Side-chain swaps in a nanobody against a Franconibacter DUF7480 protein

The target is a DUF7480 domain-containing protein from Franconibacter.

Target sequence: MKGEKVCFFVANPKNYQPVFIAINPRETPMKERFFFSDKALLKVTDGQLCVPPSFYKFENGRQYIADYVLSPNGLDGGDKFTNRSVTVGFEIANGRAYFIKLNNDEY

Starting nanobody, numbered sequentially rather than by an antibody scheme: QVQLVESGGGLVQAGDSLRLSCAASGLTSSIGAMGWFRQAPGREREFVASIKSSGRTLYGTDSVKGRFAISRDNAKNTMYLQMNSLKPEDTAVYYCAAASSSGYAYYYSYWGQGTQVTVSS

All structures and binding effects here are computed estimates that experiments would have to confirm.

What happens to affinity for the target when Y108F is introduced into the binder? Predicted affinity falls. In the starting design, Y108 of CDR3 rests against target N83, and their backbones share a hydrogen bond. With phenylalanine, the binder cannot be placed reliably on the target. The swap removes only a hydroxyl, which the backbone bond does not use, so the contacts leave the loss unexplained. The starting design remains the parent, meaning the best design so far, on which each round builds.

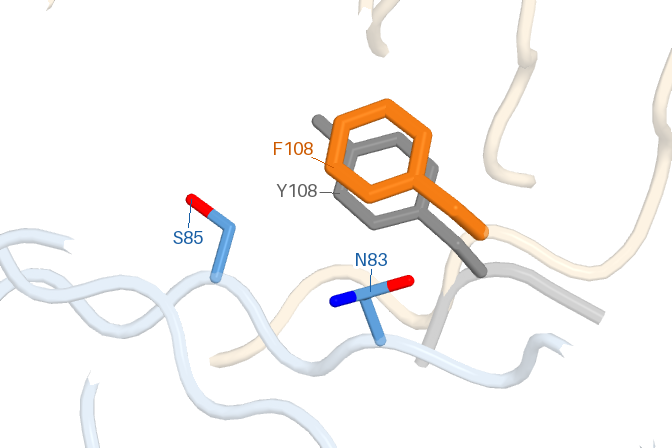
Y108F is shown near target N83 and S85, with the old side chain gray, the new one orange and target residues blue. Dashes in these pictures mark polar contacts in a single prediction; the text follows the consensus of the predictions, so the two can differ.

Is binding increased, decreased or unchanged by Y59L? Increased, the prediction says, and this variant becomes the parent. The CDR2 tyrosine only grazes target F20 and F36, and the smaller leucine just as lightly brushes F20 and F35. Elsewhere, binder T57 gains a backbone hydrogen bond to target R33, and binder Y104 settles against target V86. The benefit may therefore come from how the loops sit.

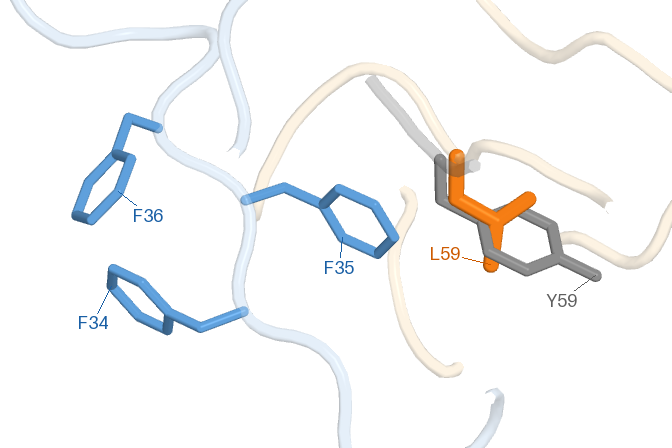
Y59L is shown beside target F34, F35 and F36.

Is the K52L/S54N variant an improvement over the parent? No, it is predicted to be a large step backward. In the parent's CDR2, K52 hydrogen-bonds to target T87 and lies against target Y107, while S54 touches target D105 and bonds to the backbone of target Y107. The variant yields no trustworthy complex. Leucine cannot replace lysine's hydrogen bond, and asparagine may crowd the serine site, but this round cannot separate the two.

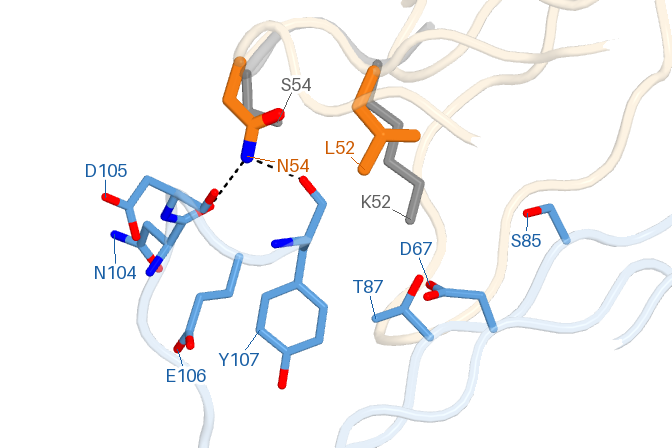
K52L/S54N is shown with target D67, T87, D105 and Y107.

What does L59M/Y108L do to affinity for the target? It reduces predicted affinity sharply. Binder L59 has only glancing contact with target F20 and F35, whereas binder Y108 meets target N83 through both packing and backbone pairing. The variant's position is too uncertain to show new contacts. The earlier loss with Y108F casts suspicion on Y108L, though methionine may contribute.

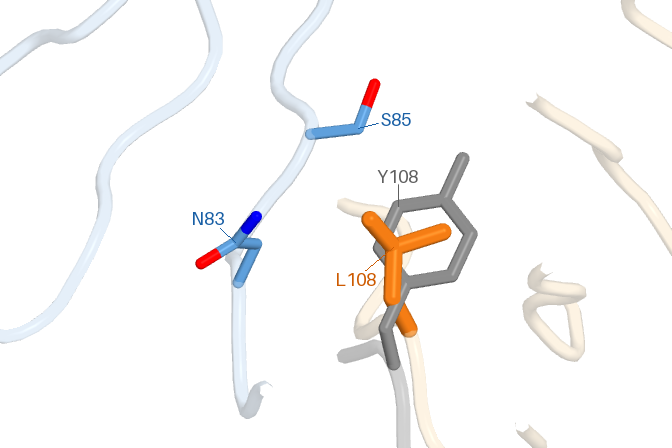
Y108L is shown near target N83 and S85.

What happens to affinity when R56I/L58V is introduced into CDR2? Computed affinity falls steeply. Binder R56 forms a salt bridge with target D67 and bonds to the backbone of target E106, despite lying near the positively charged target R33. Binder L58 leans on target F20 and D67. No dependable arrangement emerges after the swaps. Isoleucine lacks arginine's polar groups and valine has less reach than leucine, so either could be responsible.

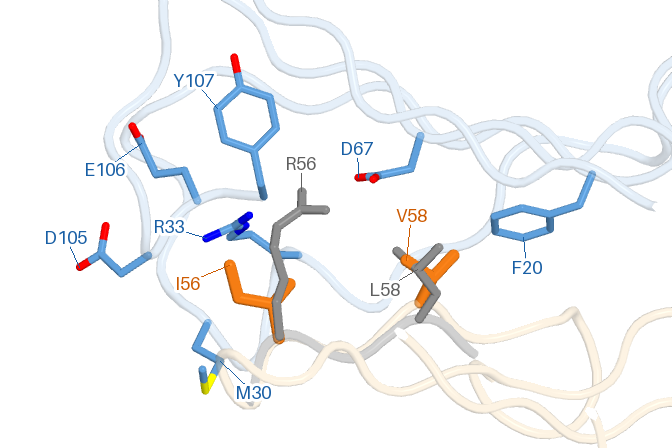
R56I/L58V is shown among target F20, R33, D67 and E106.

Does L59I/Y104G leave binding increased, decreased or unchanged? Predicted binding is increased, and both swaps pass into the parent. Binder I59 only skims target F20. In CDR3, glycine gives up the tyrosine's contacts with target V86 and Y107 but keeps the backbone hydrogen bond to target T87. Its flexibility may let the loop pair with that strand under less strain, although neither swap is tested alone.

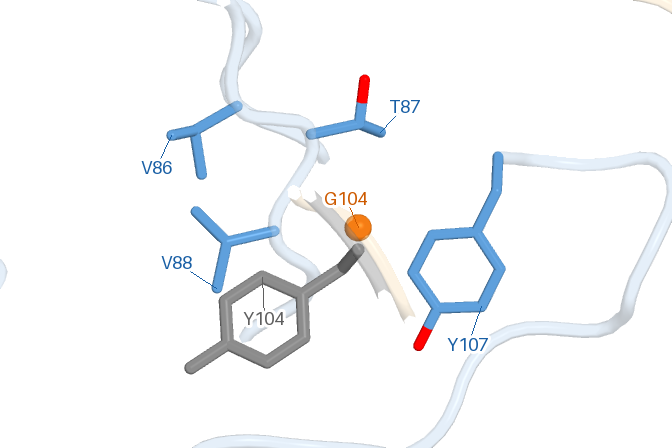
Y104G is shown beside target V86, T87 and Y107.

Does T57L improve on the parent for binding the target? Yes, it is a predicted improvement and is carried forward. This CDR2 position trades a backbone hydrogen bond to target R33 for contact with target M30, a helix residue whose nonpolar side chain suits leucine. Binder K52 also gains a salt bridge to target D67, and binder R56 shifts its packing from target E106 to I65. The gain may reflect both the hydrophobic contact and these adjustments.

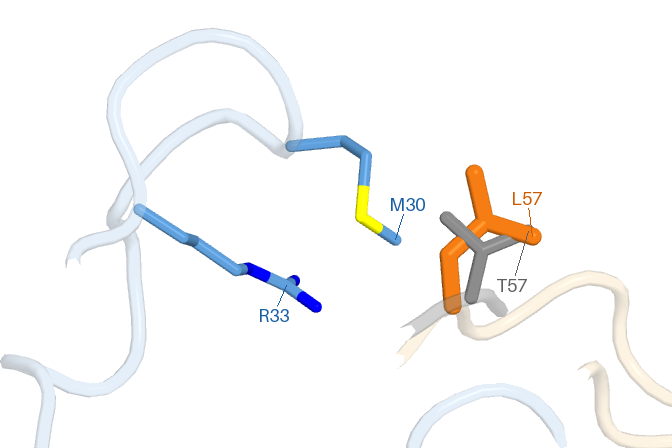
T57L is shown with target M30 and R33.

What does G104D do to affinity? It reduces modelled affinity, so the parent keeps glycine. The backbone bond to target T87 disappears, leaving aspartate in faint contact with target S85, V86 and T87. Binder K52 loses its salt bridge, and binder Y95 and Y106 lose their packing against target F81 and S85, respectively. The charged side chain seems to unsettle the pairing with the strand without finding a partner of its own.

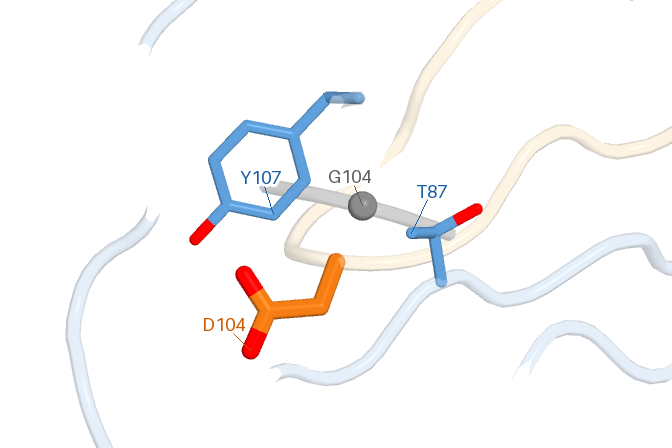
G104D is shown near target T87 and Y107.

What happens to affinity when the binder receives R56N? Predicted affinity holds steady, and the parent stays as it is. Arginine bridges to target D67 and lies against target I65 and Y107, but sits near the like charge of target R33. Asparagine instead touches target M30 and hydrogen-bonds to the backbone of target D105, E106 and Y107. Those bonds, along with relief from repulsion, plausibly offset the lost salt bridge.

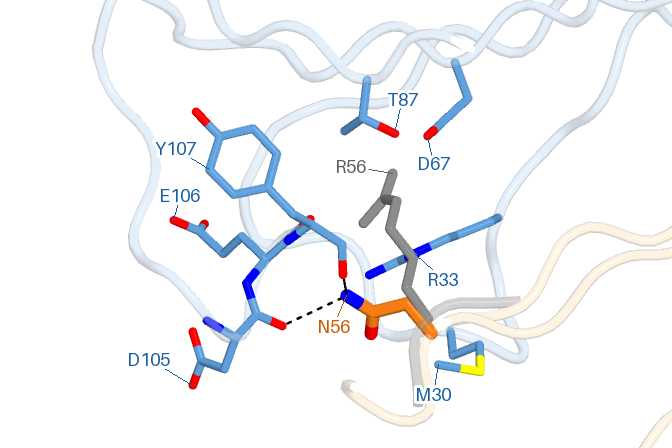
R56N is shown among target M30, R33, D67, D105, E106 and Y107.

Would you class binding after R56S/L58F as increased, decreased or unchanged? Greatly decreased, according to the prediction. The parent uses R56 to pair with target D67 and L58 to cover target F20 and D67, while the variant has no convincing fit. Serine may be too short to compensate as asparagine does, or phenylalanine too bulky for the leucine site.

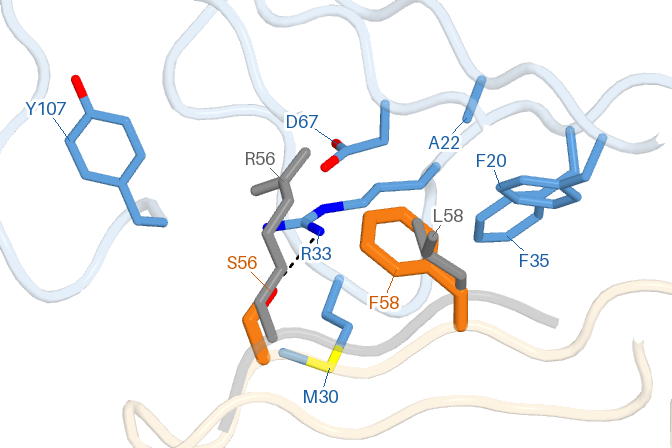
R56S/L58F is shown with target F20, R33, F35 and D67.

Is K52E/G55L an improvement over the parent? No, predicted binding takes a long step backward, and the binder's placement becomes uncertain. Binder K52 normally engages target D67, T87 and Y107, and glutamate would turn its attraction to D67 into repulsion. Binder G55 has no lasting target contact, but glycine may help CDR2 turn. Charge reversal is an appealing explanation, though this pair does not isolate it.

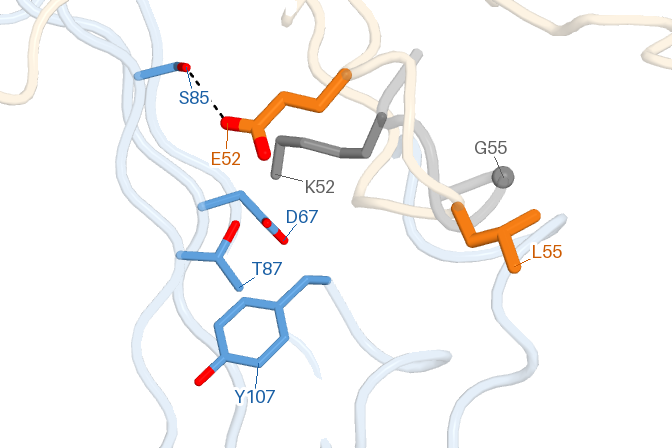
K52E/G55L is shown near target D67, T87 and Y107.

What does Y107H in the binder's CDR3 do to affinity? It leaves predicted affinity about the same, and the swap is not kept. The tyrosine lies against target R84, whereas the smaller histidine only brushes target N83 and R84. Meanwhile, binder T61 picks up a contact with target D38. Either the tyrosine's packing matters little or the new contact makes up for it.

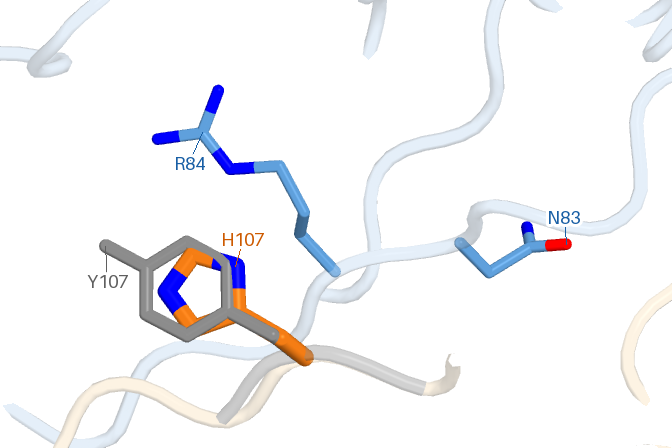
Binder Y107H is shown beside target N83 and R84.

What happens to affinity when Y108N is introduced? It is predicted to fall a long way. Tyrosine provides packing and a backbone bond at target N83, but with asparagine no reliable complex appears. Aromatic, aliphatic and polar replacements have now all accompanied losses, the leucine as part of a pair. This suggests that the site needs both ring and hydroxyl, though the contacts do not reveal the hydroxyl's role.

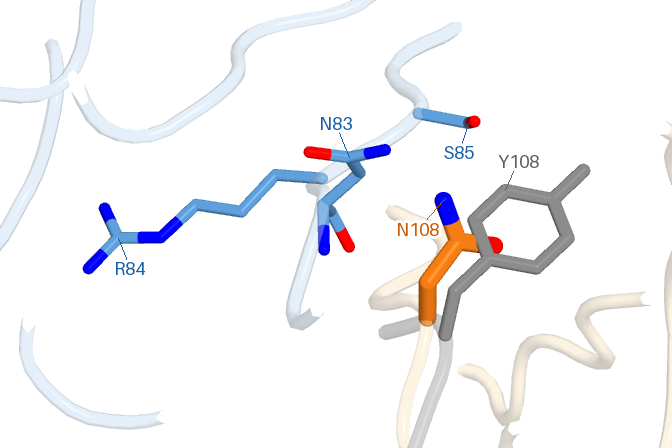
Y108N is shown with target N83, R84 and S85.

Is binding increased, decreased or unchanged with G104F? Computed binding is decreased. Like aspartate, phenylalanine loses glycine's backbone bond to target T87 and merely grazes target S85 through T87. The binder's K52 salt bridge and its Y95 and Y106 packing go too. Such different side chains causing the same changes points to loop geometry more than charge. Bulk alone cannot explain the broken bond, however, because the original tyrosine makes it.

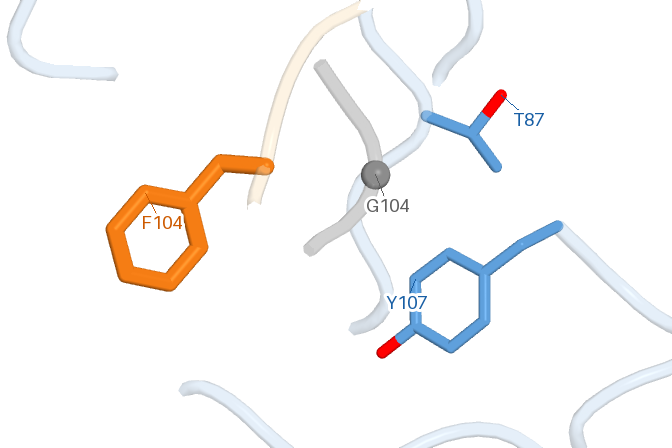
G104F is shown near target T87 and Y107.

Does L58F/I59W bind the target better than the parent? No, it is expected to bind far less well. Binder L58 fits against target F20 and D67, while I59 lightly meets target F20 and F35. With two large rings there, the model cannot settle where the binder belongs. Crowding is plausible, and both variants containing L58F fare badly, but each carries a second swap.

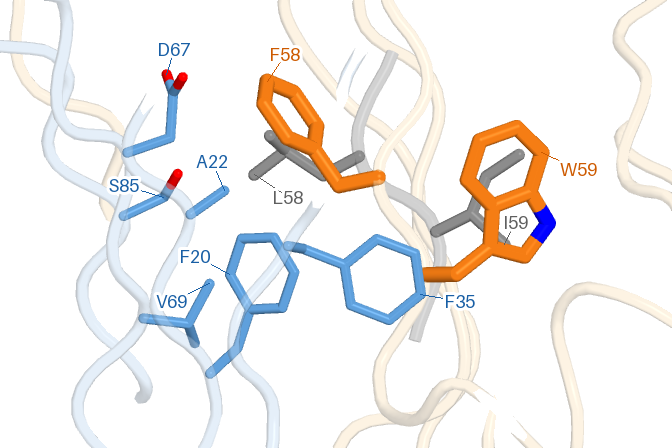
L58F/I59W is shown among target F20, F35, D67 and V69.

What does Y106N do to affinity for the target? It reduces predicted affinity. This CDR3 position keeps its backbone hydrogen bond with target S85 but no longer packs against that residue. Binder G104 also loses its bond to target T87, K52 its bridge to target D67, and Y95 its contact with target F81. The tyrosine ring may help hold the loop in a position that supports these other contacts.

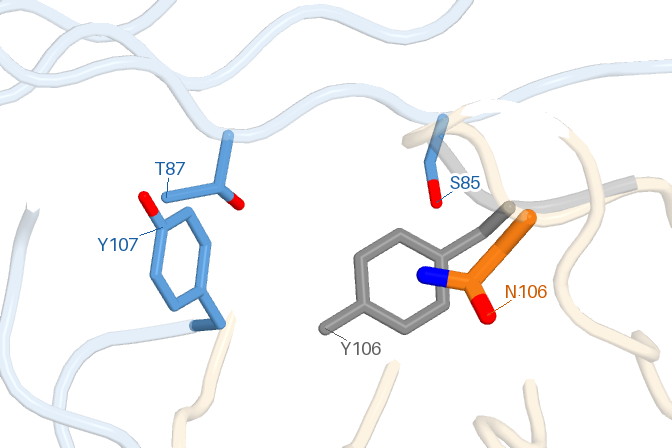
Y106N is shown beside target S85, T87 and Y107.

What happens to affinity when R56Y/Y106R enters the binder? Modelled affinity falls sharply. Binder Y56 touches and hydrogen-bonds to target R33, giving up the salt bridge to target D67. Binder R106 keeps the backbone bond to target S85 but moves its packing to target Y107. New hydrogen bonds join binder S54 to target D105 and binder Y107 to target R84, yet framework residues R45 and Y95 lose their packing against target F81. The added bonds apparently cannot repay the losses, and neither swap can be blamed alone.

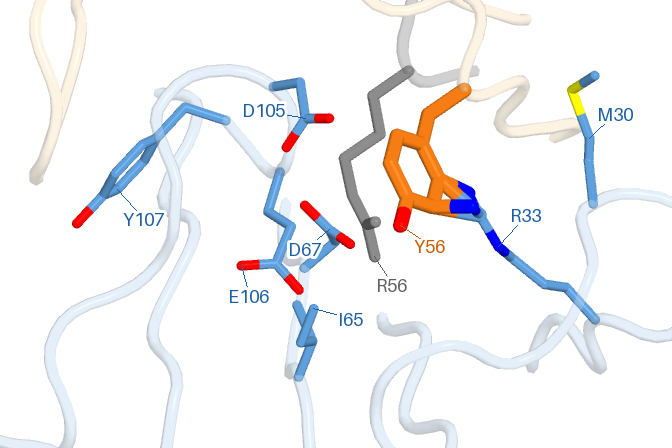
R56Y is shown with target M30, R33, I65 and D67.

Does R56S/G104Q leave binding increased, decreased or unchanged? Predicted binding is greatly decreased, so the parent stands. Binder S56 only skims target M30 and R33, without arginine's salt bridge or packing. Binder Q104 retains the backbone bond to target T87 and adds contacts with target F99 and Y107, while binder Y106 loses its packing against target S85. The uncompensated loss at position 56 is a likely cause, but glutamine may share responsibility.

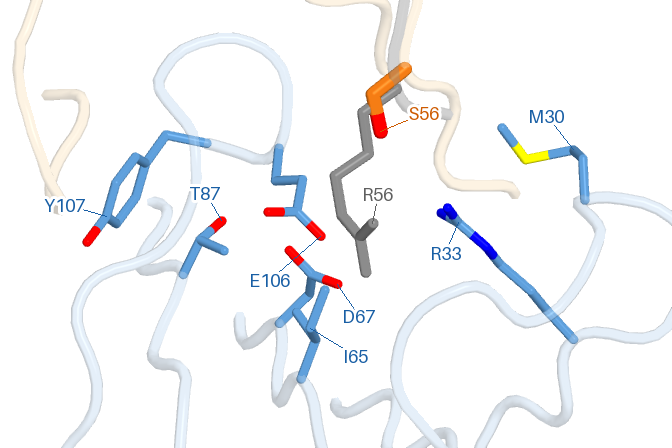
R56S is shown among target M30, R33, I65 and D67.

The best design overall carries T57L/Y59I/Y104G relative to the start. It is predicted to bind far better than the starting nanobody, and its interface is modelled with confidence.

Final sequence: QVQLVESGGGLVQAGDSLRLSCAASGLTSSIGAMGWFRQAPGREREFVASIKSSGRLLIGTDSVKGRFAISRDNAKNTMYLQMNSLKPEDTAVYYCAAASSSGGAYYYSYWGQGTQVTVSS

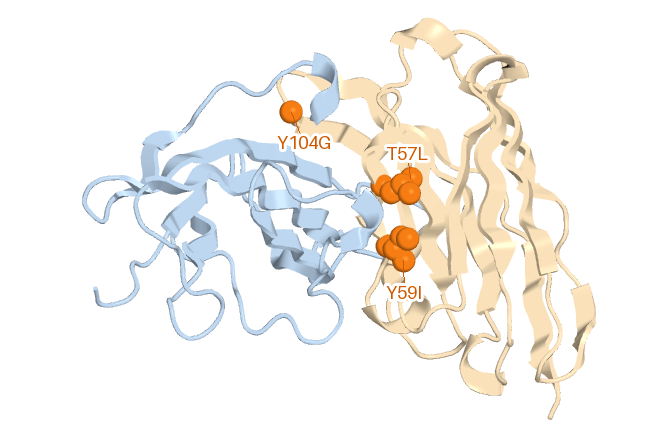
The final complex is shown with the target pale blue, the binder pale orange and the side chains that differ from the start as orange spheres.

Against this target, the predictions favor a CDR3 whose backbone at positions 104, 106 and 108 pairs with target T87, S85 and N83. They prefer glycine at 104 to aspartate or phenylalanine, and tyrosine at 106 and especially 108, while binder position 107 accepts histidine. Framework residues F37, R45, F47, Y95 and W111 together cover target F20, V69, F81 and N83, although no swap tests them.

In CDR2, the favored design has lysine at 52 facing target D67 and T87, serine at 54, leucine at 57 against target M30, leucine at 58 against target F20, and an aliphatic residue at 59. The support for 52, 54 and 58 comes only from paired swaps. Position 56 does best with a side chain that reaches a polar partner, either arginine for target D67 or asparagine for the backbone of target D105 through Y107. The predictions argue against replacing binder Y108 or disturbing the CDR3 backbone pairing and, less certainly, against removing the positive charge at 52, shrinking 56 to serine or changing the size of 58.